# Designing a minibinder against ribosomal protein uS8

The target is small ribosomal subunit protein uS8 from a candidate division WOR-3 bacterium.

Target sequence: MDAFADFLTRIRNGFRIRQREVSAPYARMKYELARVLLEEGFISNFQVEGEGHHKRIIISLKYDEDGASVIRGIEMISRQSRRLHVGVDQIPKVIGGLGVAVLTTSRGVMTDRDARRKRVGGEPICKVW

Starting binder sequence: MPFEMTPDIRVDLKIAIKLLDLYVKAVRKAAGSKDDDERRKYARKAEEYLDDLITVLKQILNQ

All structures and binding changes described here are computed, and none is measured in a laboratory.

## Step 1: D52V, T55Y, V56M

In the binder's second helix, D52 and V56 rest against target I95, D52 hydrogen bonds to the backbone of target G96, and T55 grazes target W129. Does binding go up, go down or stay flat relative to the starting design, our first incumbent?

Prediction: Down, sharply. The model cannot place the variant reliably. Two larger side chains may crowd the interface, though their effect cannot be separated from that of D52V.

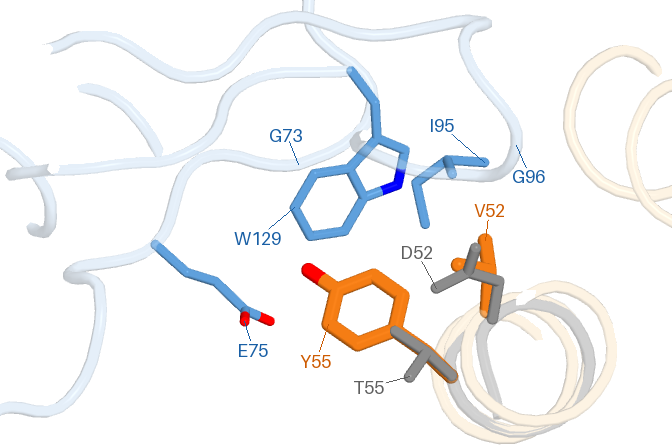
T55Y and D52V overlaid on the incumbent's pose near target I95, G96 and W129, with old side chains gray, new ones orange and target residues blue. Dashes in these pictures mark polar contacts in a single prediction; the text goes by what most predictions agree on, which may be fewer bonds.

## Step 2: K18L, A31R

In the first helix, binder K18 lies against target L98, while A31 makes no lasting contact. Should this variant bind worse than the incumbent?

Prediction: Yes, worse. L18 still meets target L98, and R31 stays clear. Binder T55 gains packing on target W129, but V56 loses target I95. That exchange does not clearly explain the decline.

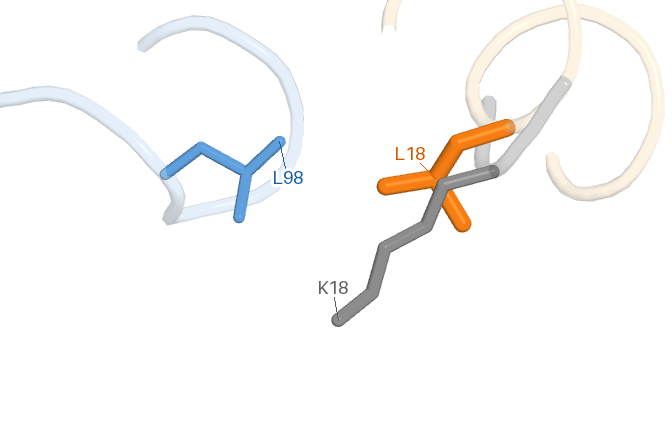
K18L beside target L98.

## Step 3: D8Y, D12H

Both first-helix aspartates form salt bridges with target R72. D8 also pairs with target R18, packs against target A68 and R72, and hydrogen bonds to the target's S69 backbone. Gain, loss or no change?

Prediction: A large loss, with no dependable binding arrangement. Neither replacement carries a negative charge, so the target arginines probably lose their partners.

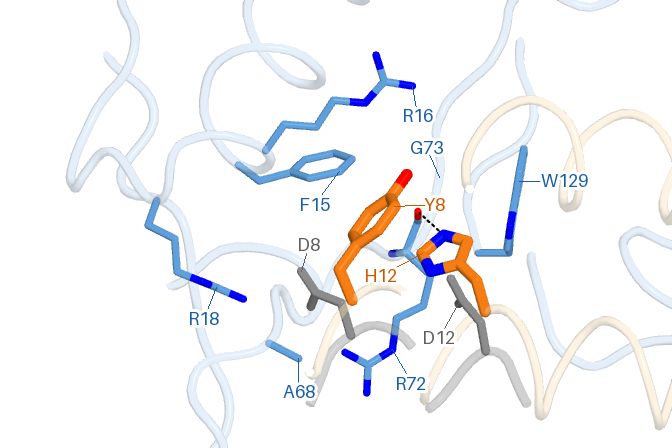
D8Y and D12H near target R18, A68 and R72.

## Step 4: I15L, L19K

Along the first helix, binder I15 brushes target R72, I95 and L98, and L19 packs against target I95. Up, down or flat?

Prediction: Far down, and the binder docks differently. L15 now touches target L98, whose backbone accepts a hydrogen bond from K19. A charged lysine plausibly suits the nonpolar I95 poorly, although I15L may contribute.

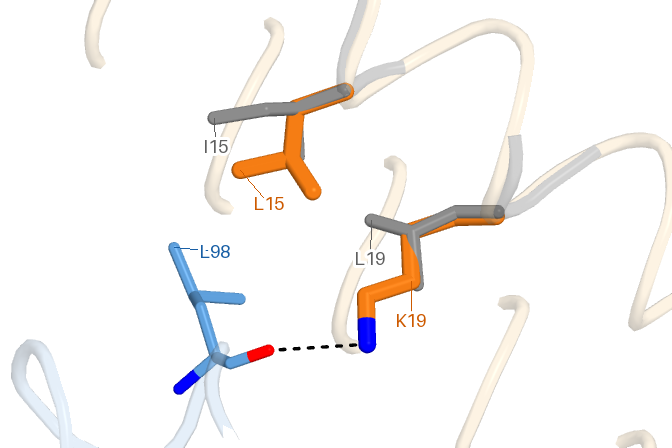
I15L and L19K beside target L98, with the old binder overlaid on the variant's pose.

## Step 5: D12E, L22S, Y49T

Binder D12 pairs with target R72. L22 in the first helix skims target G96, and Y49 in the second lies against it. Should we expect weaker binding than the incumbent's?

Prediction: Yes, much weaker, and the placement is uncertain. Glutamate keeps the charge but lengthens the reach, while serine and threonine offer less surface to cover target G96. Either effect could matter.

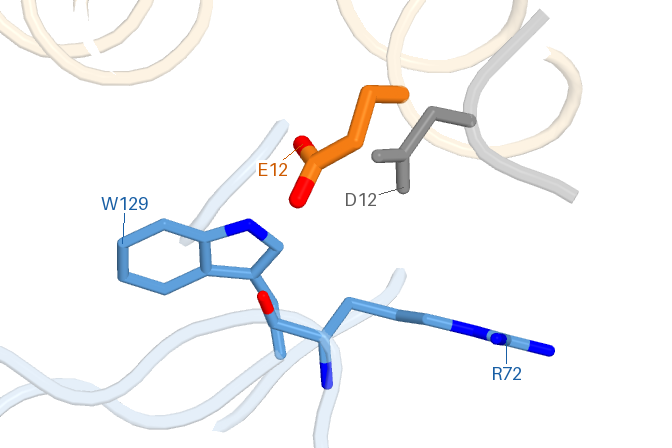
D12E near target R72 and W129.

## Step 6: D52E, Q59M, Q63L

Binder D52 contacts target I95 and the G96 backbone. Further along the second helix, Q59 hydrogen bonds to the backbone of target R72, a residue that the binder's terminal Q63 just reaches. Is this a gain, a loss or no change?

Prediction: A heavy loss, without a trustworthy pose. Methionine cannot replace glutamine's amide hydrogen bonding, and the longer E52 may fit poorly beside the target loop.

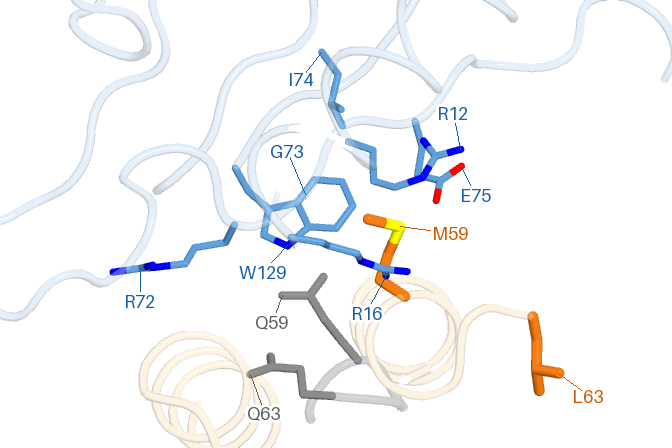
Q59M and Q63L near target R16, R72 and W129.

## Step 7: F3I, V11A

Binder F3 sits in the opening loop without a stable target contact, and V11 in the first helix leans on target R72. Does binding rise, fall or stay flat?

Prediction: About flat, so the incumbent stays. I3 remains out of contact, and A11 only brushes target A68 and R72. Binder I15 now packs against that arginine, perhaps compensating for the smaller side chain.

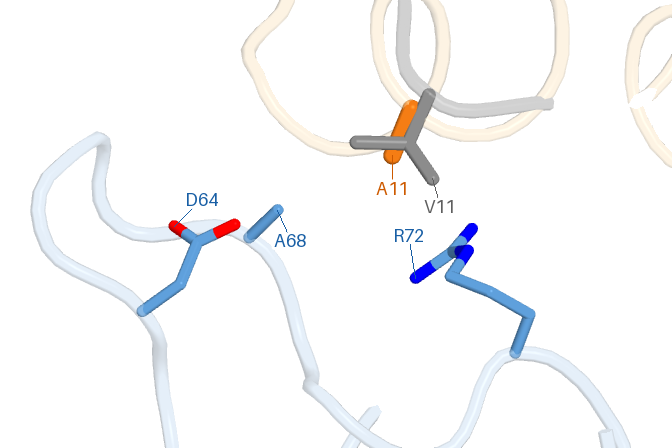
V11A near target D64, A68 and R72.

## Step 8: D8F, L19I, Y49D

Binder D8 bridges target R18 and R72, L19 meets target I95, and Y49 covers target G96. Would this variant bind worse than the incumbent?

Prediction: Yes, far worse, with no convincing pose. Phenylalanine cannot form salt bridges, isoleucine reshapes a nonpolar contact, and aspartate puts a charge where a ring lay. Any of these could be responsible.

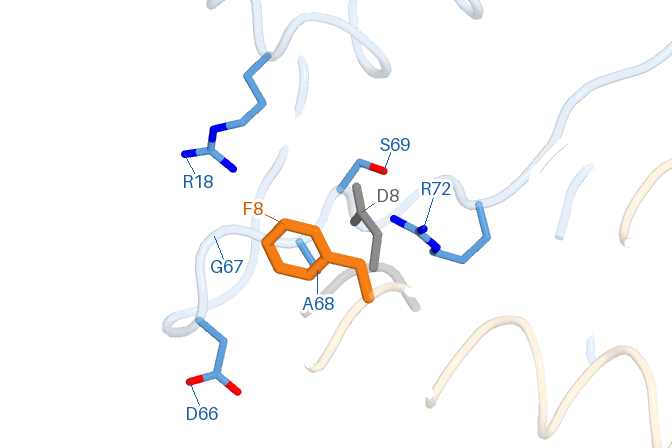
D8F near target R18, S69 and R72.

## Step 9: V11A, I15M, N62D

Binder V11 rests on target R72, and I15 lightly touches target R72, I95 and L98. N62, at the end of the second helix, has no regular contact. Gain, loss or no change?

Prediction: Gain. This variant becomes the incumbent, carrying all three substitutions forward.

M15 packs against target R72, L98 and W129, while A11 grazes target A68 and R72, and D62 stays clear. New hydrogen bonds link binder Q59 to target W129 and the binder's D8 backbone to target R72. Methionine's long, flexible side chain plausibly reaches surface that isoleucine cannot, but its contribution is not isolated.

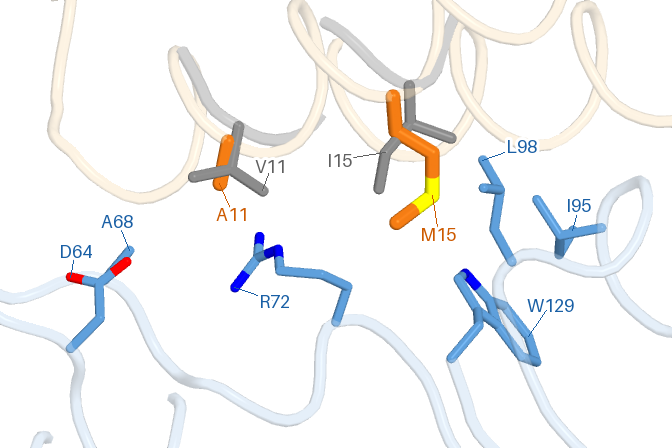
I15M and V11A near target R72, L98 and W129.

## Step 10: L19Q, L22D

In the new incumbent, L19 packs against target I95 and L22 skims target G96. Is binding up, down or flat?

Prediction: Steeply down, and the binder finds no reliable position. Two polar replacements probably strip away the nonpolar surface that faces this target loop.

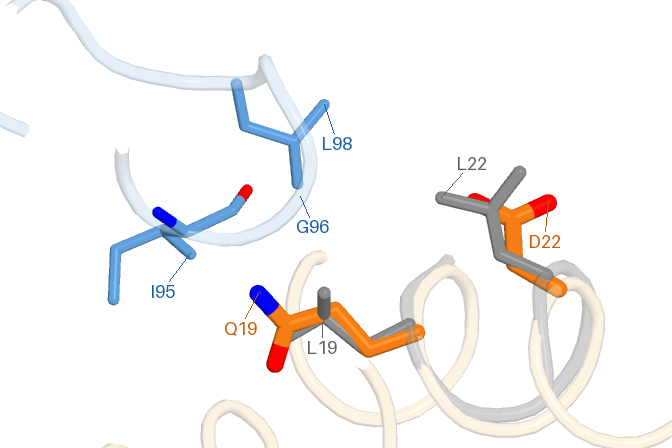
L19Q and L22D overlaid on the incumbent's pose near target I95, G96 and L98.

## Step 11: A11L, L22P, Q59N

Binder A11 brushes target A68 and R72, and L22 brushes target G96. Q59 hydrogen bonds to target W129 and the R72 backbone. Should binding be worse than the incumbent's?

Prediction: Yes, worse. L11 and D8 gain packing on target A68, L11 also on R72, and binder T55 on target I95 and W129. N59 keeps the backbone bond but trades target W129 for R16, and P22 loses contact. Proline may distort the first helix enough to outweigh the added packing.

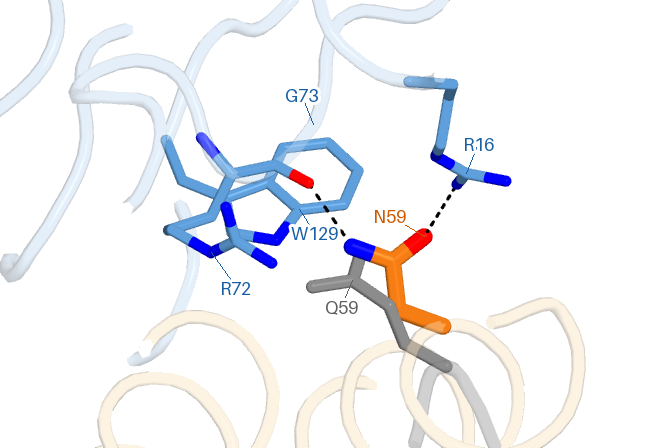
Q59N near target R16, R72 and W129.

## Step 12: A11V, D52G

Binder A11 lightly touches target A68 and R72, while D52 contacts target I95 and the G96 backbone. Do these substitutions bring a gain, a loss or no change?

Prediction: Gain. Both carry forward into a new incumbent.

The restored V11 packs against target R72, and G52 only skims target I95 and G96. Binder D8, E48 and T55 gain packing on target A68, K93 and I95 respectively, while M15 loses target R72 and W129. Removing a side chain may let the second helix settle against the loop, though A11V could share the credit.

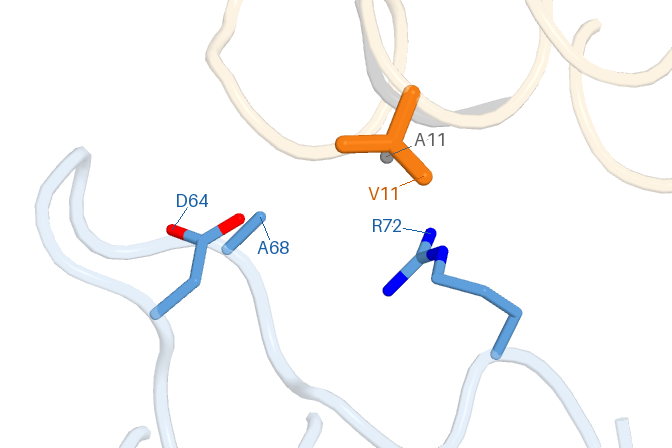
A11V near target D64, A68 and R72.

## Step 13: L19S, E48Y, T55A

Binder L19 now packs against target I95 and L98. In the second helix, E48 meets target K93 and T55 meets target I95. Up, down or flat?

Prediction: Down by a wide margin, with no credible pose. Serine and alanine probably leave target I95 less covered, and tyrosine removes a negative charge beside target K93.

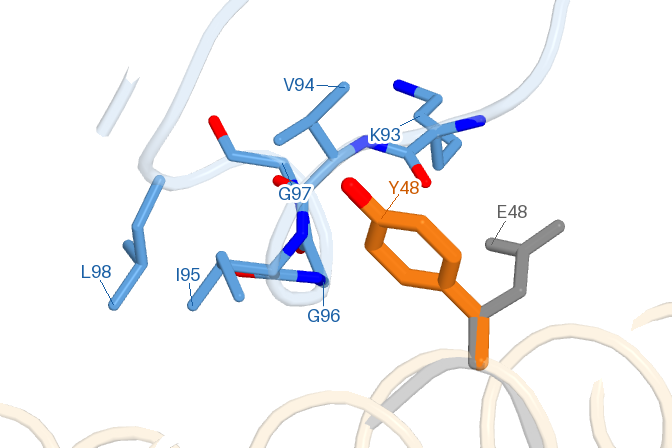
E48Y overlaid on the incumbent's pose near target K93, I95 and G96.

## Step 14: L19M, E48L, Y49F

Binder L19 contacts target I95 and L98, E48 contacts target K93, and Y49 contacts target G96. Is this variant likely to bind worse than the incumbent?

Prediction: Yes, much worse, and its docking is unresolved. Methionine is still nonpolar, so leucine's shape may matter at position 19. Losing the charge of E48 or the hydroxyl of Y49 could also contribute.

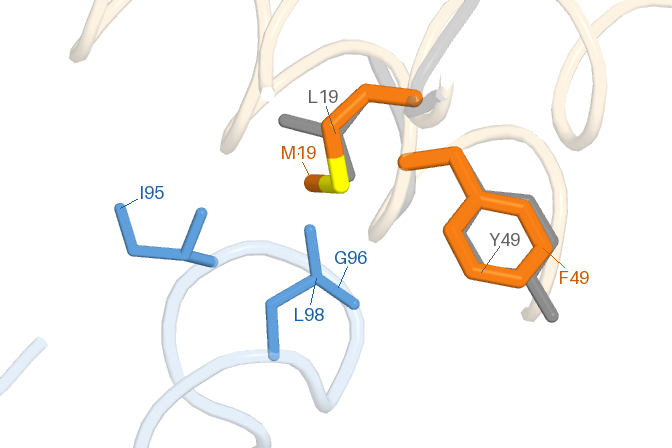
L19M and Y49F overlaid on the incumbent's pose near target I95, G96 and L98.

## Step 15: L19E, E48Q

Binder L19 sits against target I95 and L98, and E48 against target K93. Gain, loss or no change?

Prediction: A large loss, with no reliable placement. The pair puts a negative charge against nonpolar side chains and removes one beside a lysine. Both changes are plausibly unfavorable.

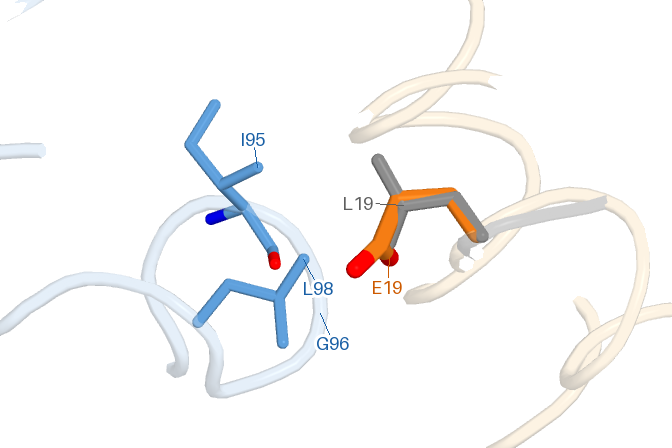
L19E overlaid on the incumbent's pose near target I95, G96 and L98.

## Step 16: V11A, Y49F

Binder V11 packs against target R72, and Y49 against target G96. Does binding move up, move down or stay flat?

Prediction: Roughly flat, and neither substitution is kept. F49 still covers target G96, and A11 grazes target A68 and R72. Binder M15 shifts from target L98 to I95, while D8 loses its packing on target A68. The tyrosine hydroxyl seems dispensable, which points to the other two substitutions in step 14.

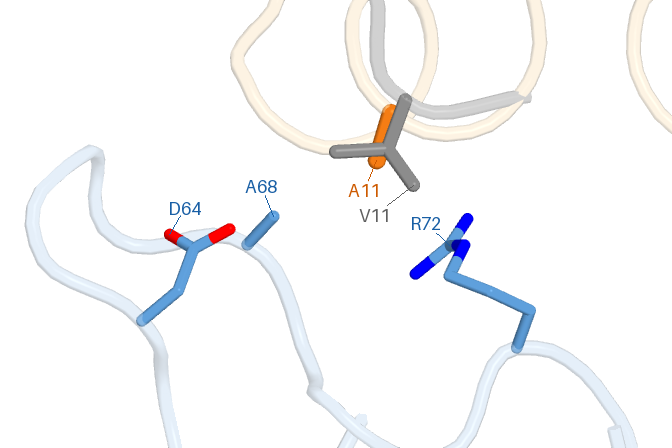
V11A near target D64, A68 and R72.

## Step 17: D8N, G52R

Binder D8 pairs with target R18 and R72 and bonds to the S69 backbone, while G52 skims target I95 and G96. Should this variant bind worse than the incumbent?

Prediction: Yes, far worse, without a dependable pose. Asparagine keeps aspartate's size but lacks its charge, and arginine adds bulk where there may be little room. The two effects cannot be separated.

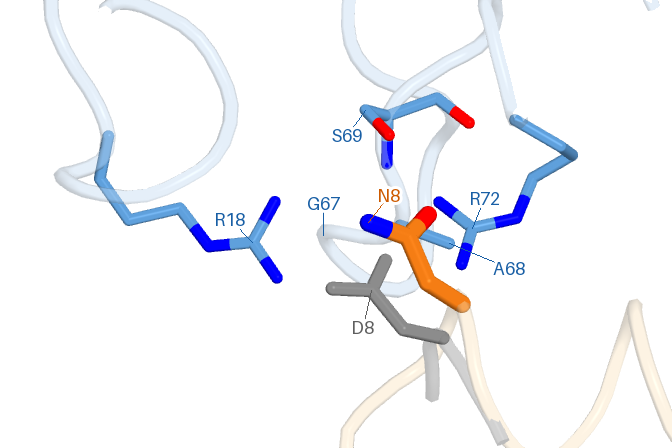
D8N overlaid on the incumbent's pose near target R18, S69 and R72.

## Step 18: D8Q, M15A, K18F

Binder D8 holds the two target arginines, and both M15 and K18 lie against target L98. Gain, loss or no change?

Prediction: A severe loss, with the binder's position uncertain. Glutamine gives up the salt bridges, while shrinking position 15 and adding a ring at 18 probably disturb the fit around target L98.

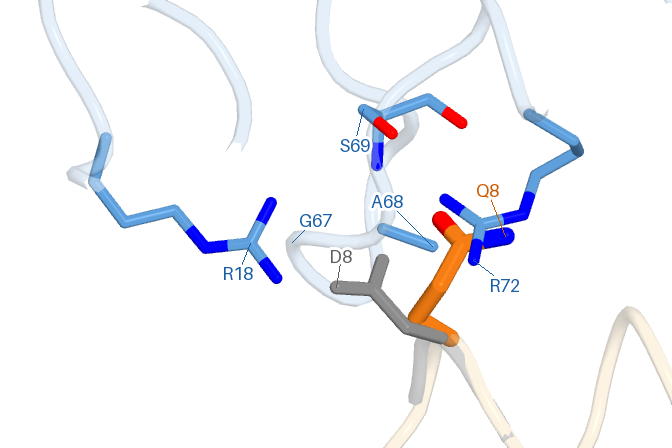
D8Q overlaid on the incumbent's pose near target R18, S69 and R72.

## Step 19: K18I, L19F, E48D

Binder K18 touches target L98, L19 touches target I95 and L98, and E48 touches target K93. Up, down or flat?

Prediction: Far down, with no convincing arrangement. Isoleucine and phenylalanine may be the wrong shapes for this patch, and the shorter aspartate may not reach target K93.

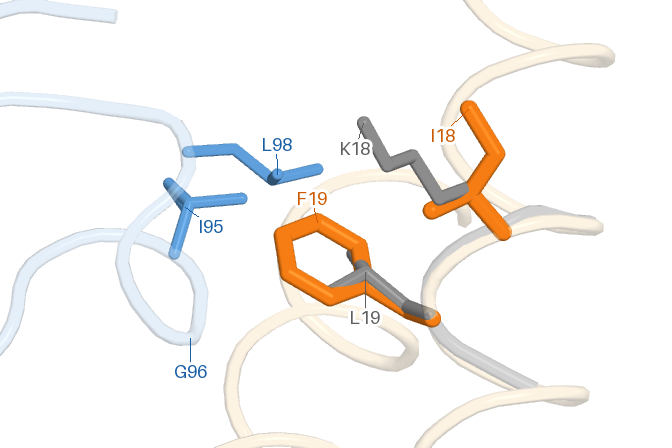
L19F and K18I overlaid on the incumbent's pose near target I95, G96 and L98.

## The resulting design

The best design overall comes from step 12 and differs from the start by I15M, D52G and N62D. It is predicted to bind far better than the starting design, and its interface is modelled with confidence.

Final binder sequence: MPFEMTPDIRVDLKMAIKLLDLYVKAVRKAAGSKDDDERRKYARKAEEYLDGLITVLKQILDQ

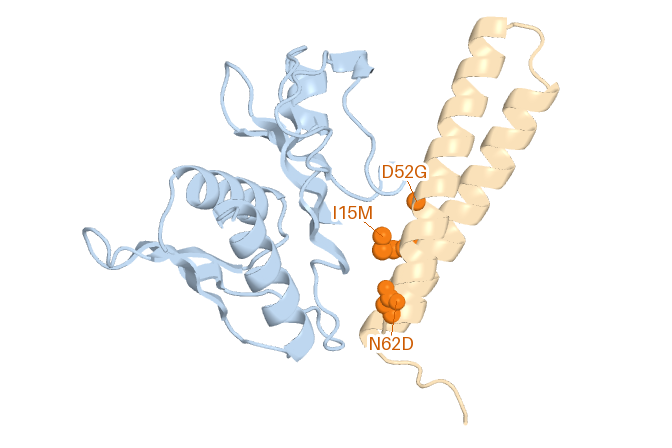
The whole final complex, with the target pale blue, the binder pale orange and the side chains that differ from the start as orange spheres.

## What this target wants from a binder

Every step changes several residues, so these preferences are inferred from combinations.

At the target's charged patch, the predictions favor aspartates at binder positions 8 and 12, with D8 pairing with target R18 and R72, and D12 with R72. They also favor glutamine at 59, which bonds to target W129 and the R72 backbone. Binder P7 rests against target D66 and A68, but is never varied. Position 11 accepts valine or alanine beside target R72.

Around target I95, G96 and L98, the predictions favor closely fitted nonpolar surface: methionine at binder position 15, leucine at 19 and an aromatic ring at 49. Binder T55 and V56 add cover on target I95, and glycine at 52 appears to leave useful room. At the margins, the predictions favor keeping binder K18 against target L98, L22 near target G96 and E48 beside target K93, although E48 only ever changes together with L19.

The predictions argue against neutralizing D8, putting a larger side chain at 52, or placing proline within the first helix. They also argue against replacing L19, since every variant that does so is computed to bind far worse, even when the replacement is another nonpolar residue.